Side-chain replacements in a minibinder for HypC

The target is the bacterial hydrogenase isoenzymes formation protein HypC.

Target sequence: MCLGIPVPVTKILEGGFAEVKIGDTEKKINIAMVPDARVGDYLVLHAGFAITIISAEEAEKTYQMLEEIENGKEIKSIFG

Starting binder sequence: HISRRLLRQIRSLVRRQRRLVDEYEDASAETRRRIDRLIDENIDRMLELREEIERNGASAEIRREERALLLETRELNKEAWFKRLAQ

Computed backbone of the complex, before any changes:
């Protein structure tokens, strides 16, 4: 199973691409499905494409949930 | 017209995506893995068709319809993503 961890948009590029930050590196992503993406939005990726866009708030909840799974904690609020 | 035909294919894939996302809720772990693969393949096909429409050019009407389908698709993808996390 491949969970798409949301990654933040750092720069909008020409030609329907954007740069996103993954860890300490930046990667070029095709945003044809989410052409209204802006710097600060978070993207869910598939095969070098952004397949959906989520808010920073939703992304924060996802990161907290993933941290809790790694630590064995109960999963609660992201799915409210 | 070729772009109209491609758009019809995308619309069919959107309907398949909705069914796949709905099926996820009651699926076994094995079936969920199969649905994940099918959703990913569906997304790949939609992206190919979208690129083909861009290459062929599109009327304002076609672009408007394509945009509506893209918005519906990304909401389905978000729904699928949240259902995957709930596992």
């Amino acid at each position: 199973m491949c969970l798409g961890i949301p990654v933040p948009v750092t720069k909008i590029l020409e030609g329907g691409f954007a740069e996103v930050k993954i860890g300490d590196t930046e990667k070029k992503i095709n945003i044809a499905m989410v052409p209204d993406a802006r710097v600060g939005d978070y993207l869910v990726l598939h095969a070098g494409f952004a397949i959906t866009i989520i808010s920073a708030e939703e992304a924060e909840k996802t990161y907290q949930m993933l941290e809790e799974i790694e630590n064995g904690k109960e999963i609660k609020s992201i799915f409210g | 017209h070729i772009s109209r035909r491609l758009l019809r294919q995308i619309r069919s894939l959107v309907r398949r995506q909705r069914r796949l996302v709905d099926e996820y809720e009651d699926a076994s772990a094995e079936t969920r893995r199969r649905i994940d693969r099918l959703i990913d393949e569906n997304i790949d096909r939609m992206l190919e068709l979208r690129e083909e429409i861009e290459r062929n050019g599109a009327s304002a009407e076609i672009r408007r319809e394509e945009r509506a389908l893209l918005l519906e698709t990304r909401e389905l993808n978000k729904e699928a993503w949240f259902k995957r996390l709930a596992q």

All structures and binding effects described here are computed predictions, and none was measured.

1. Asn77, in the binder's third helix, lies against target Ile51 and hydrogen bonds to its backbone. How is predicted binding affected by Asn77Leu? Very negatively, so the starting design remains the baseline. The mutant cannot be placed on the target with confidence. Leucine is similar in size but has no amide, which suggests that this backbone needs a polar partner.

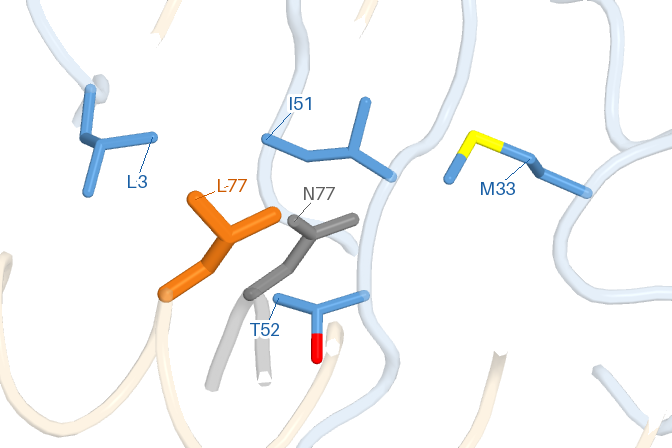
Asn77Leu near target Met33, Ile51 and Thr52, with the old side chain gray, the new one orange and target residues blue. Only one of the repeated predictions is pictured each time, with dashes for its possible hydrogen bonds; a bond that most other predictions lack is treated as absent in the text.

2. Binder Trp81, also in helix 3, touches target Gly4, Pro6, Val44, Ile54 and Thr62 and hydrogen bonds to the Gly4 backbone. Is predicted binding up, down or flat after Trp81Phe? Up, and this mutant becomes the baseline. Phenylalanine keeps Pro6, Val44 and Thr62, while binder Asn77 reaches target Thr52 and binder Leu85 reaches target Leu66. The smaller ring may seat the helix better, outweighing the lost hydrogen bond.

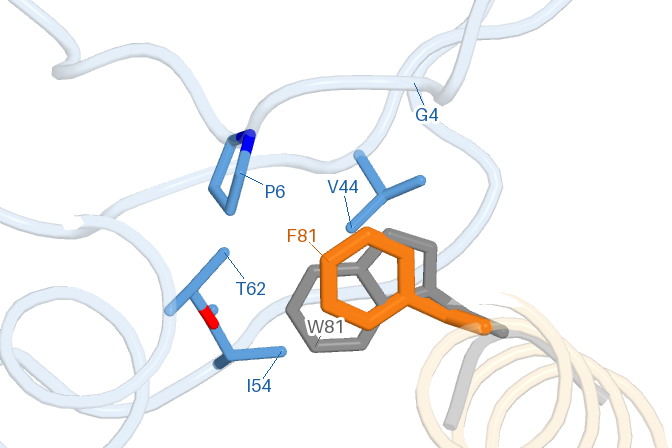
Trp81Phe with target Gly4, Pro6, Val44, Ile54 and Thr62.

3. Binder Asn77 still bonds to the target's Ile51 backbone, and binder Phe82 rests on target Ile54 and Glu58. True or false: Asn77Thr/Phe82Tyr weakens predicted binding? True, and greatly, so the baseline stands. Thr77 touches Ile51 without the bond, Tyr82 keeps only Glu58, and binder Lys78 loses its salt bridge to Glu58. Threonine may be too short to reach the backbone, though either replacement could contribute.

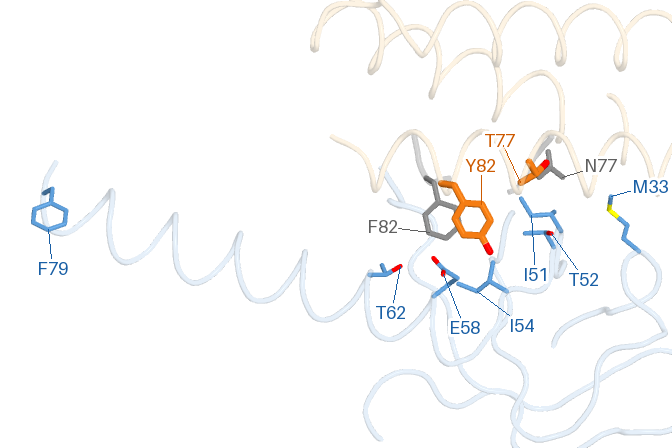
Asn77Thr/Phe82Tyr with target Ile51, Thr52, Ile54 and Glu58.

4. Binder Glu51, in helix 2, only grazes target Phe49. Is the modelled effect of Glu51Gln on affinity enhancing, neutral or detrimental? Neutral, and the baseline is unchanged. Glutamine grazes the same ring, so the charge here seems to matter little.

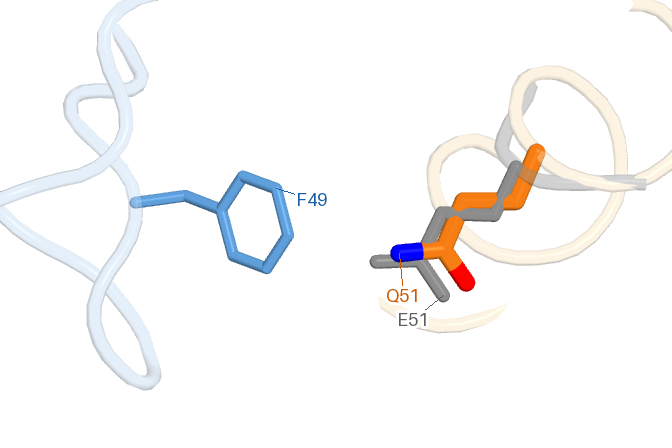
Glu51Gln beside target Phe49.

5. Binder Asp44, in helix 2, sits against target His46 and hydrogen bonds to it. What does Asp44Phe do to predicted binding? It lowers it, and the mutant is dropped. Phenylalanine finds no lasting contact, and binder Ile43 also loses His46, although binder Leu70 gains target Pro35. A small acidic side chain probably suits the histidine better than a bulky ring.

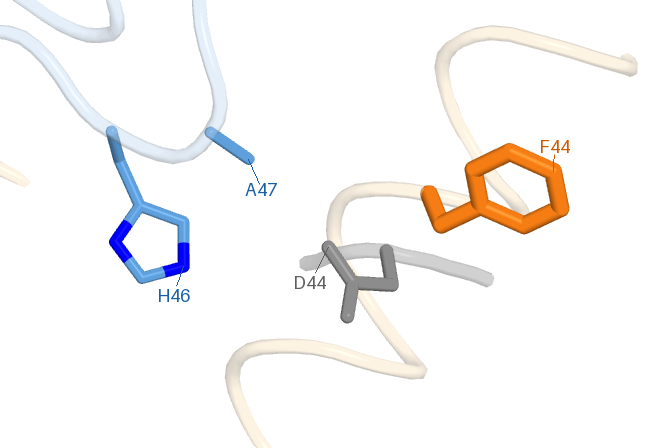
Asp44Phe with target His46 and Ala47.

6. Binder Arg50, in helix 2, brushes target Ala32 and Met33, while binder Thr73, in helix 3, rests on Met33. Does predicted binding go up, go down or stay flat with Arg50Gln/Thr73Phe? It goes up, and both replacements enter the baseline. Gln50 is as marginal as the arginine was, and Phe73 holds Met33, which binder Leu70 releases. An aromatic face could cover the methionine better than threonine does, but this mutant cannot apportion the credit.

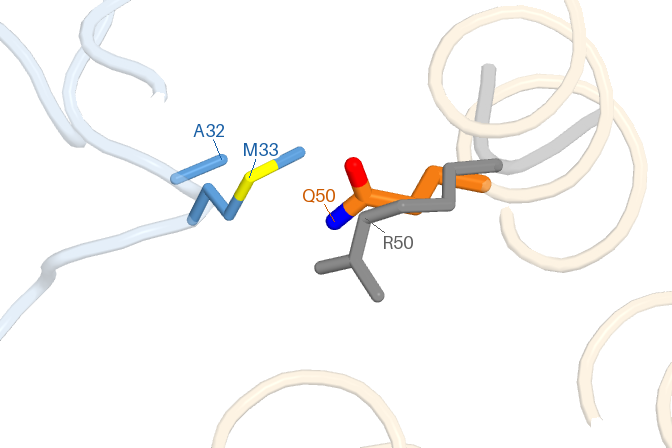
Arg50Gln beside target Ala32 and Met33.

7. Binder Asn77 bonds to the target's Ile51 backbone, and binder Phe81 touches target Leu3, Pro6, Val44 and Thr62. True or false: Asn77His/Phe81Tyr is expected to bind more weakly? True, so neither replacement is kept. Tyr81 retains those contacts and restores the hydrogen bond to the Gly4 backbone, while His77 touches Ile51 without bonding. The loss at position 77 may outweigh the new bond, or the hydroxyl may itself be a poor fit.

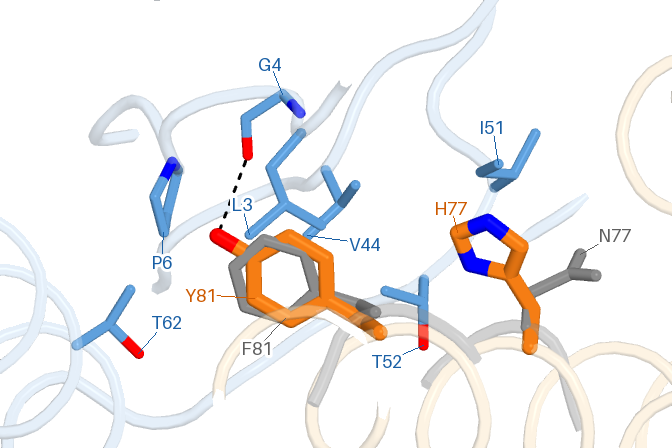
Asn77His/Phe81Tyr with target Gly4, Pro6, Val44, Ile51 and Thr62.

8. Binder Leu47, in helix 2, contacts target Met33 and Phe49. How would you classify the predicted effect of Leu47Ile: enhancing, neutral or detrimental? Enhancing, and it joins the baseline. Isoleucine keeps only Phe49, but binder Met46 and Gln50 now settle against Met33, and binder Glu51 against Phe49. Branching closer to the backbone may let these neighbours approach the target while keeping the position hydrophobic.

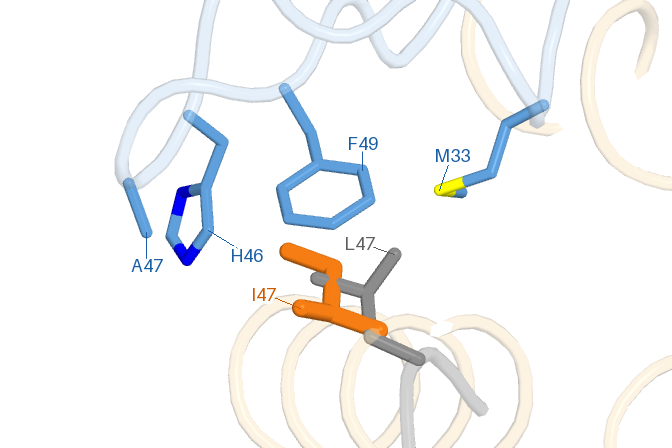
Leu47Ile with target Met33 and Phe49.

9. Binder Ala60, at the start of helix 3, has no persistent contact with the target. How is predicted binding affected by Ala60Pro? Hardly at all, and the baseline stays. Proline makes no contact either, and it is often tolerated in a helix's first turn.

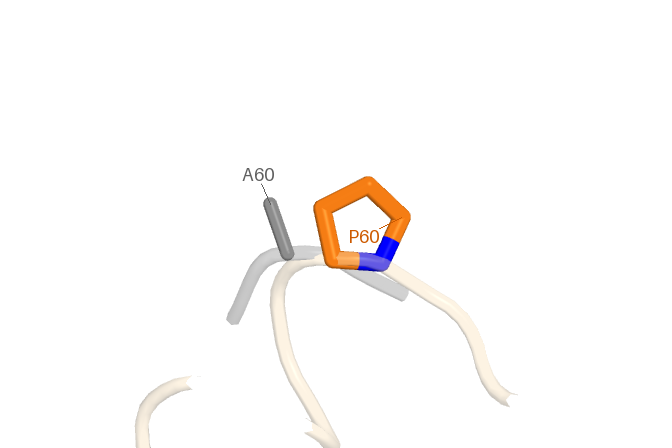
Ala60Pro, with no target residue close enough to draw.

10. Binder Glu51 now leans on target Phe49, and binder Phe73 on target Met33. Up, down or flat: where does Glu51Tyr/Phe73Arg send predicted binding? Far down, and the pair is discarded. Tyr51 loses Phe49, Arg73 still touches Met33, and binder Met46 lets go of it. A new salt bridge from binder Arg67 to target Asp36 does not compensate. A charge beside the nonpolar methionine is a plausible cost, although the tyrosine may share the blame.

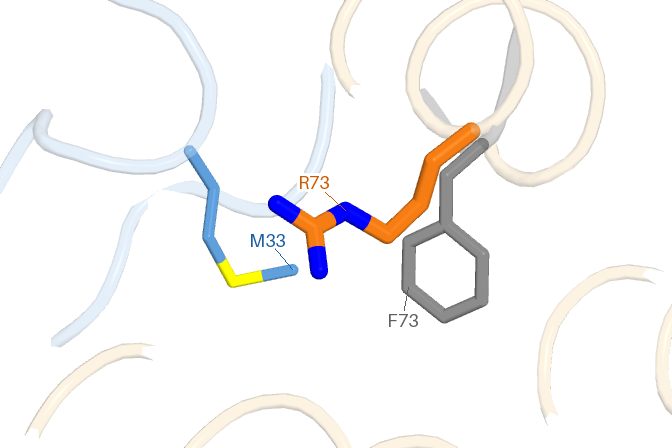
Phe73Arg beside target Met33.

11. In the binder's second helix, Glu41 makes no regular target contact and Met46 touches target Met33. True or false: Glu41Gln/Met46Val lowers computed affinity? False, it barely shifts, and the baseline is retained. Gln41 stays clear of the target, and the shorter Val46 only skims Met33. Binder Arg74 gains a hydrogen bond to the Met33 backbone, while binder Glu54 loses one to target Asn30. The Met46 contact appears dispensable.

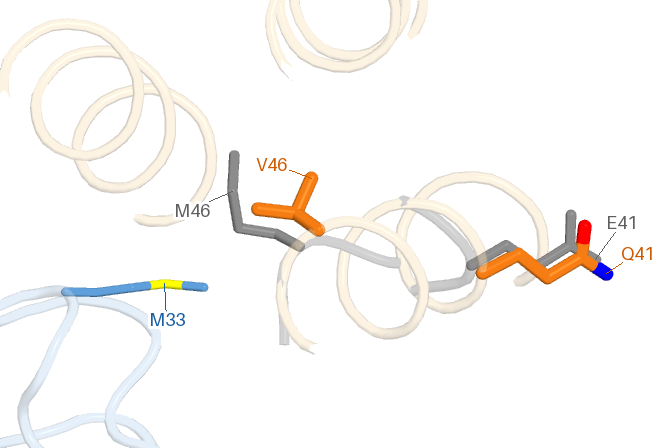
Glu41Gln/Met46Val with target Met33.

12. Binder Gln9 lies in helix 1, off the interface. Is Gln9Glu predicted to be enhancing, neutral or detrimental? Neutral, leaving the baseline as it is. Glutamate does not engage the target either, so the added charge is probably too remote to matter.

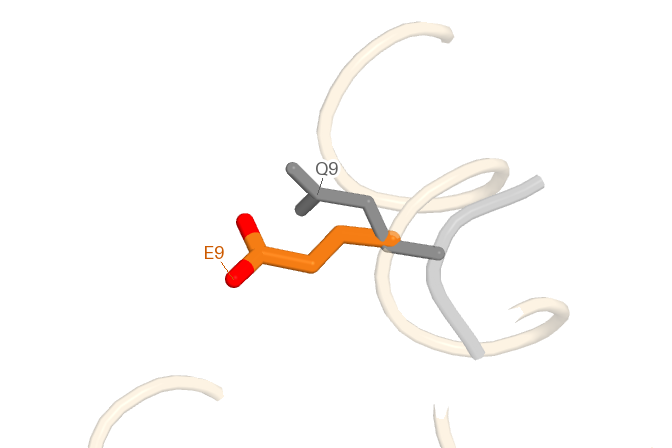
Gln9Glu, with no target residue near enough to show.

13. Binder Phe73 lies against target Met33. How does predicted binding respond to Phe73Met? Negatively, so phenylalanine stays. Methionine makes only glancing contact with Met33, and binder Gln50 loses that residue too. This single replacement suggests that hydrophobicity alone is not enough: a broad, rigid ring seems to cover the target's methionine better than a flexible chain.

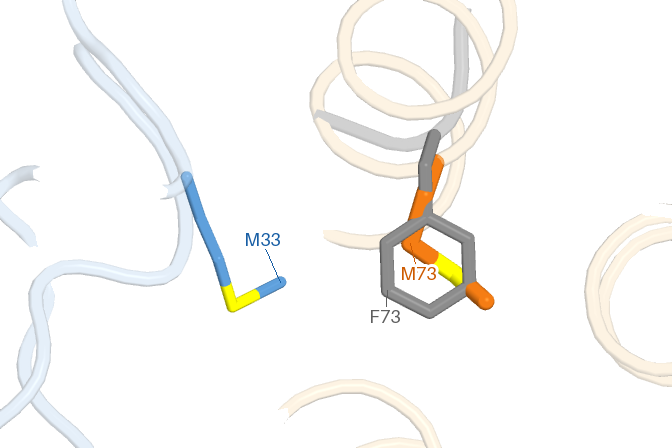
Phe73Met beside target Met33.

14. Binder Met46 contacts target Met33, and binder Leu70, in helix 3, just brushes Ala32 and Met33 on the target. After Met46Val/Leu70Ile, is modelled binding up, down or flat? Flat, and the baseline carries on. Val46 draws back from Met33, while Ile70 and binder Arg74 close in on it. The edge of this patch appears to accept different arrangements of nonpolar side chains.

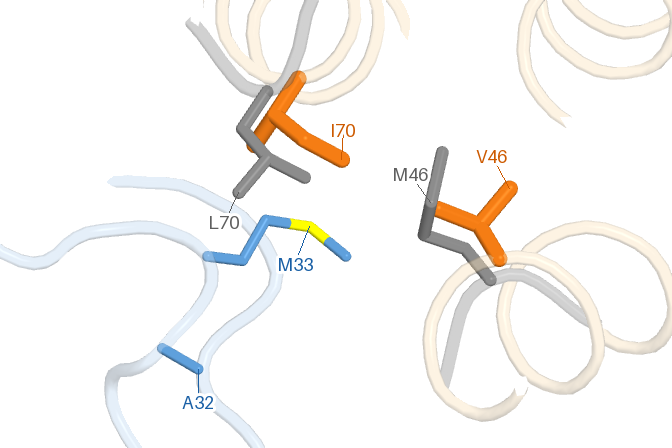
Met46Val/Leu70Ile with target Ala32 and Met33.

15. Binder Ile47 touches target Phe49, and binder Phe82 touches target Ile54 and Glu58. True or false: Ile47Thr/Phe82Trp makes a weaker predicted binder? True, and it is set aside. Thr47 still meets Phe49 but offers less nonpolar surface. Trp82 trades Ile54 for Thr62, and binder Lys78 loses its salt bridge to Glu58, as in the Tyr82 mutant. Larger rings at 82 may disturb that bridge, though neither replacement is tested alone.

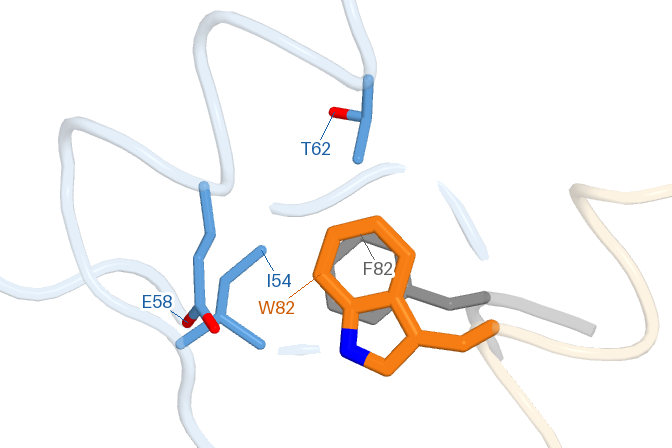
Phe82Trp with target Ile54, Glu58 and Thr62.

16. In helix 2, binder Asp44 hydrogen bonds to target His46, and binder Glu54 to target Asn30. Which describes Asp44Tyr/Glu54Ser in the predictions: enhancing, neutral or detrimental? Strongly detrimental, so the baseline holds. Tyr44 bonds to His46 and lies against it and target Ala47, while Ser54 makes no sustained contact. The Asn30 bond also vanished in neutral mutants, so the contacts do not readily explain the drop. As with Phe44, added bulk or lost charge may be responsible.

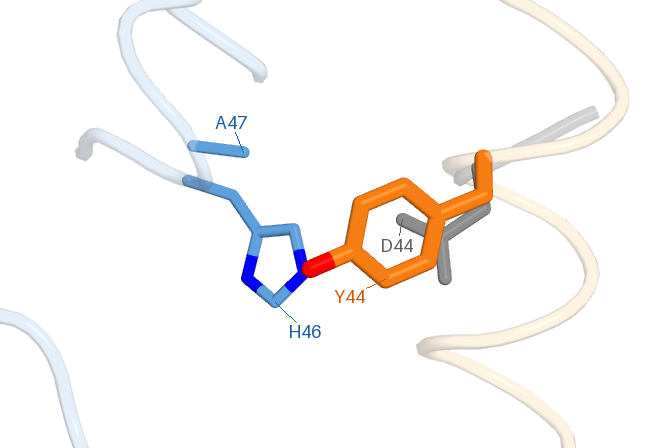
Asp44Tyr with target His46 and Ala47.

17. Binder Glu79 is in helix 3 but does not consistently touch the target. What effect does Glu79Ile have on predicted binding? Essentially none, and it is not carried forward. Isoleucine also stays out of contact, so its nonpolar surface presumably has nothing on the target to cover.

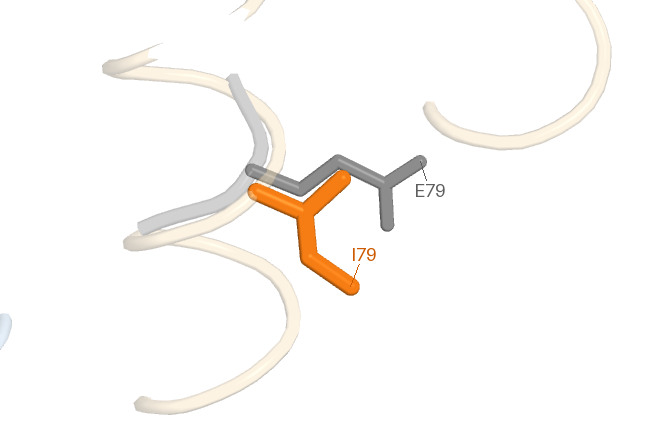
Glu79Ile, with no target residue within drawing range.

18. Binder Ile43, in helix 2, contacts target His46 and Ile51, and binder Asn77 bonds to the Ile51 backbone. Is predicted binding up, down or flat with Ile43Val/Asn77His? Down, and the baseline is kept. Val43 preserves its partners, whereas His77 touches target Ile51 and Thr52 without the hydrogen bond. Every mutant altered at 77 fares worse, making histidine the likelier cause, though valine is not tested separately.

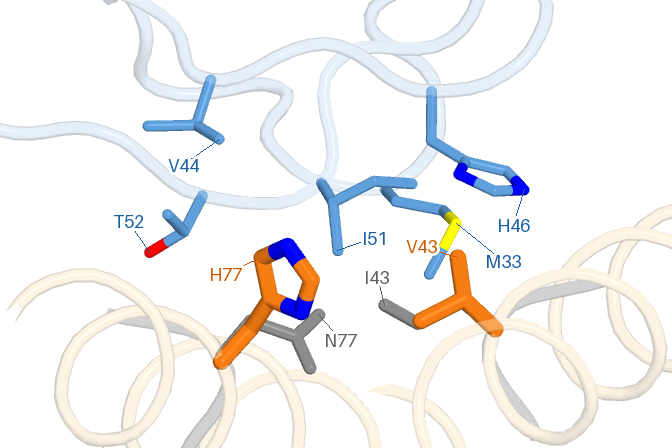
Ile43Val/Asn77His with target His46, Ile51 and Thr52.

19. In helix 3, binder Leu71 grazes target Asp36. Binder Arg74 forms a salt bridge with Asp36, touches target Val34 and Thr52, and makes a backbone hydrogen bond with Thr52. True or false: Leu71Ile/Arg74Phe weakens modelled binding? True, by a wide margin, and it is not adopted. Ile71 remains peripheral, and Phe74 keeps everything but the salt bridge. Losing that charge pair is the likely cost, even though binder Arg67 now pairs with Asp36.

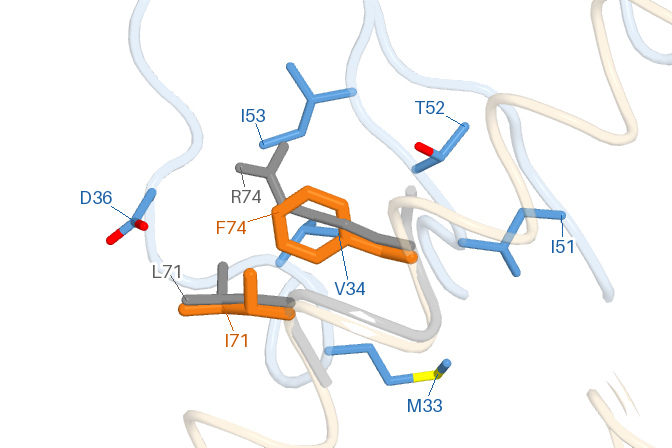
Leu71Ile/Arg74Phe with target Val34, Asp36 and Thr52.

The best design overall is mutant 8, which carries Leu47Ile/Arg50Gln/Thr73Phe/Trp81Phe. It is predicted to bind far better than the starting design, and its interface is modelled with confidence.

Final binder sequence: HISRRLLRQIRSLVRRQRRLVDEYEDASAETRRRIDRLIDENIDRMIELQEEIERNGASAEIRREERALLLEFRELNKEAFFKRLAQ

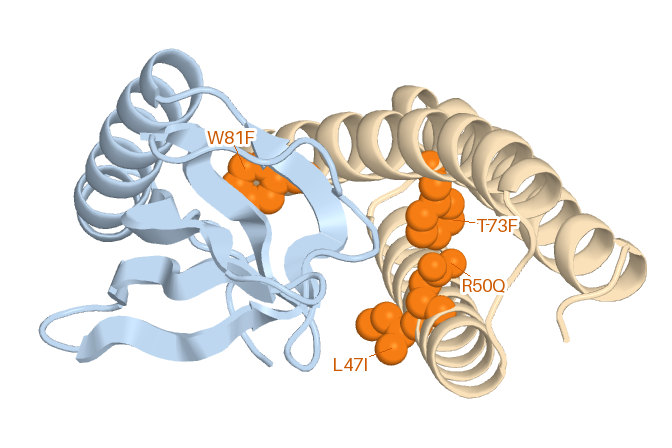
The final complex, with the target pale blue, the binder pale orange and side chains that differ from the start as orange spheres.

The predictions favor a binder whose second and third helices combine specific polar contacts with well-fitted nonpolar side chains. The polar positions are binder Asn77, whose amide meets the target's Ile51 backbone, the small acidic Asp44 at target His46, and the positive Arg74 at target Asp36. The salt bridge from binder Lys78 to target Glu58 also seems worth preserving.

Among nonpolar contacts, the predictions favor phenylalanine at binder position 81 against target Pro6, Val44 and Thr62, phenylalanine at 73 against target Met33, and isoleucine at 47 against target Phe49. Binder Ile43, Phe82 and Leu85 round out this surface. Replacements away from the interface, and mild ones at its rim, make little predicted difference.

The predictions argue against replacing Asn77, putting an aromatic ring at 44, or using methionine at 73 or tryptophan at 81. On the less certain evidence of paired replacements, they also disfavor removing the charge at 74, adding one at 73, making 47 polar and enlarging the ring at 82.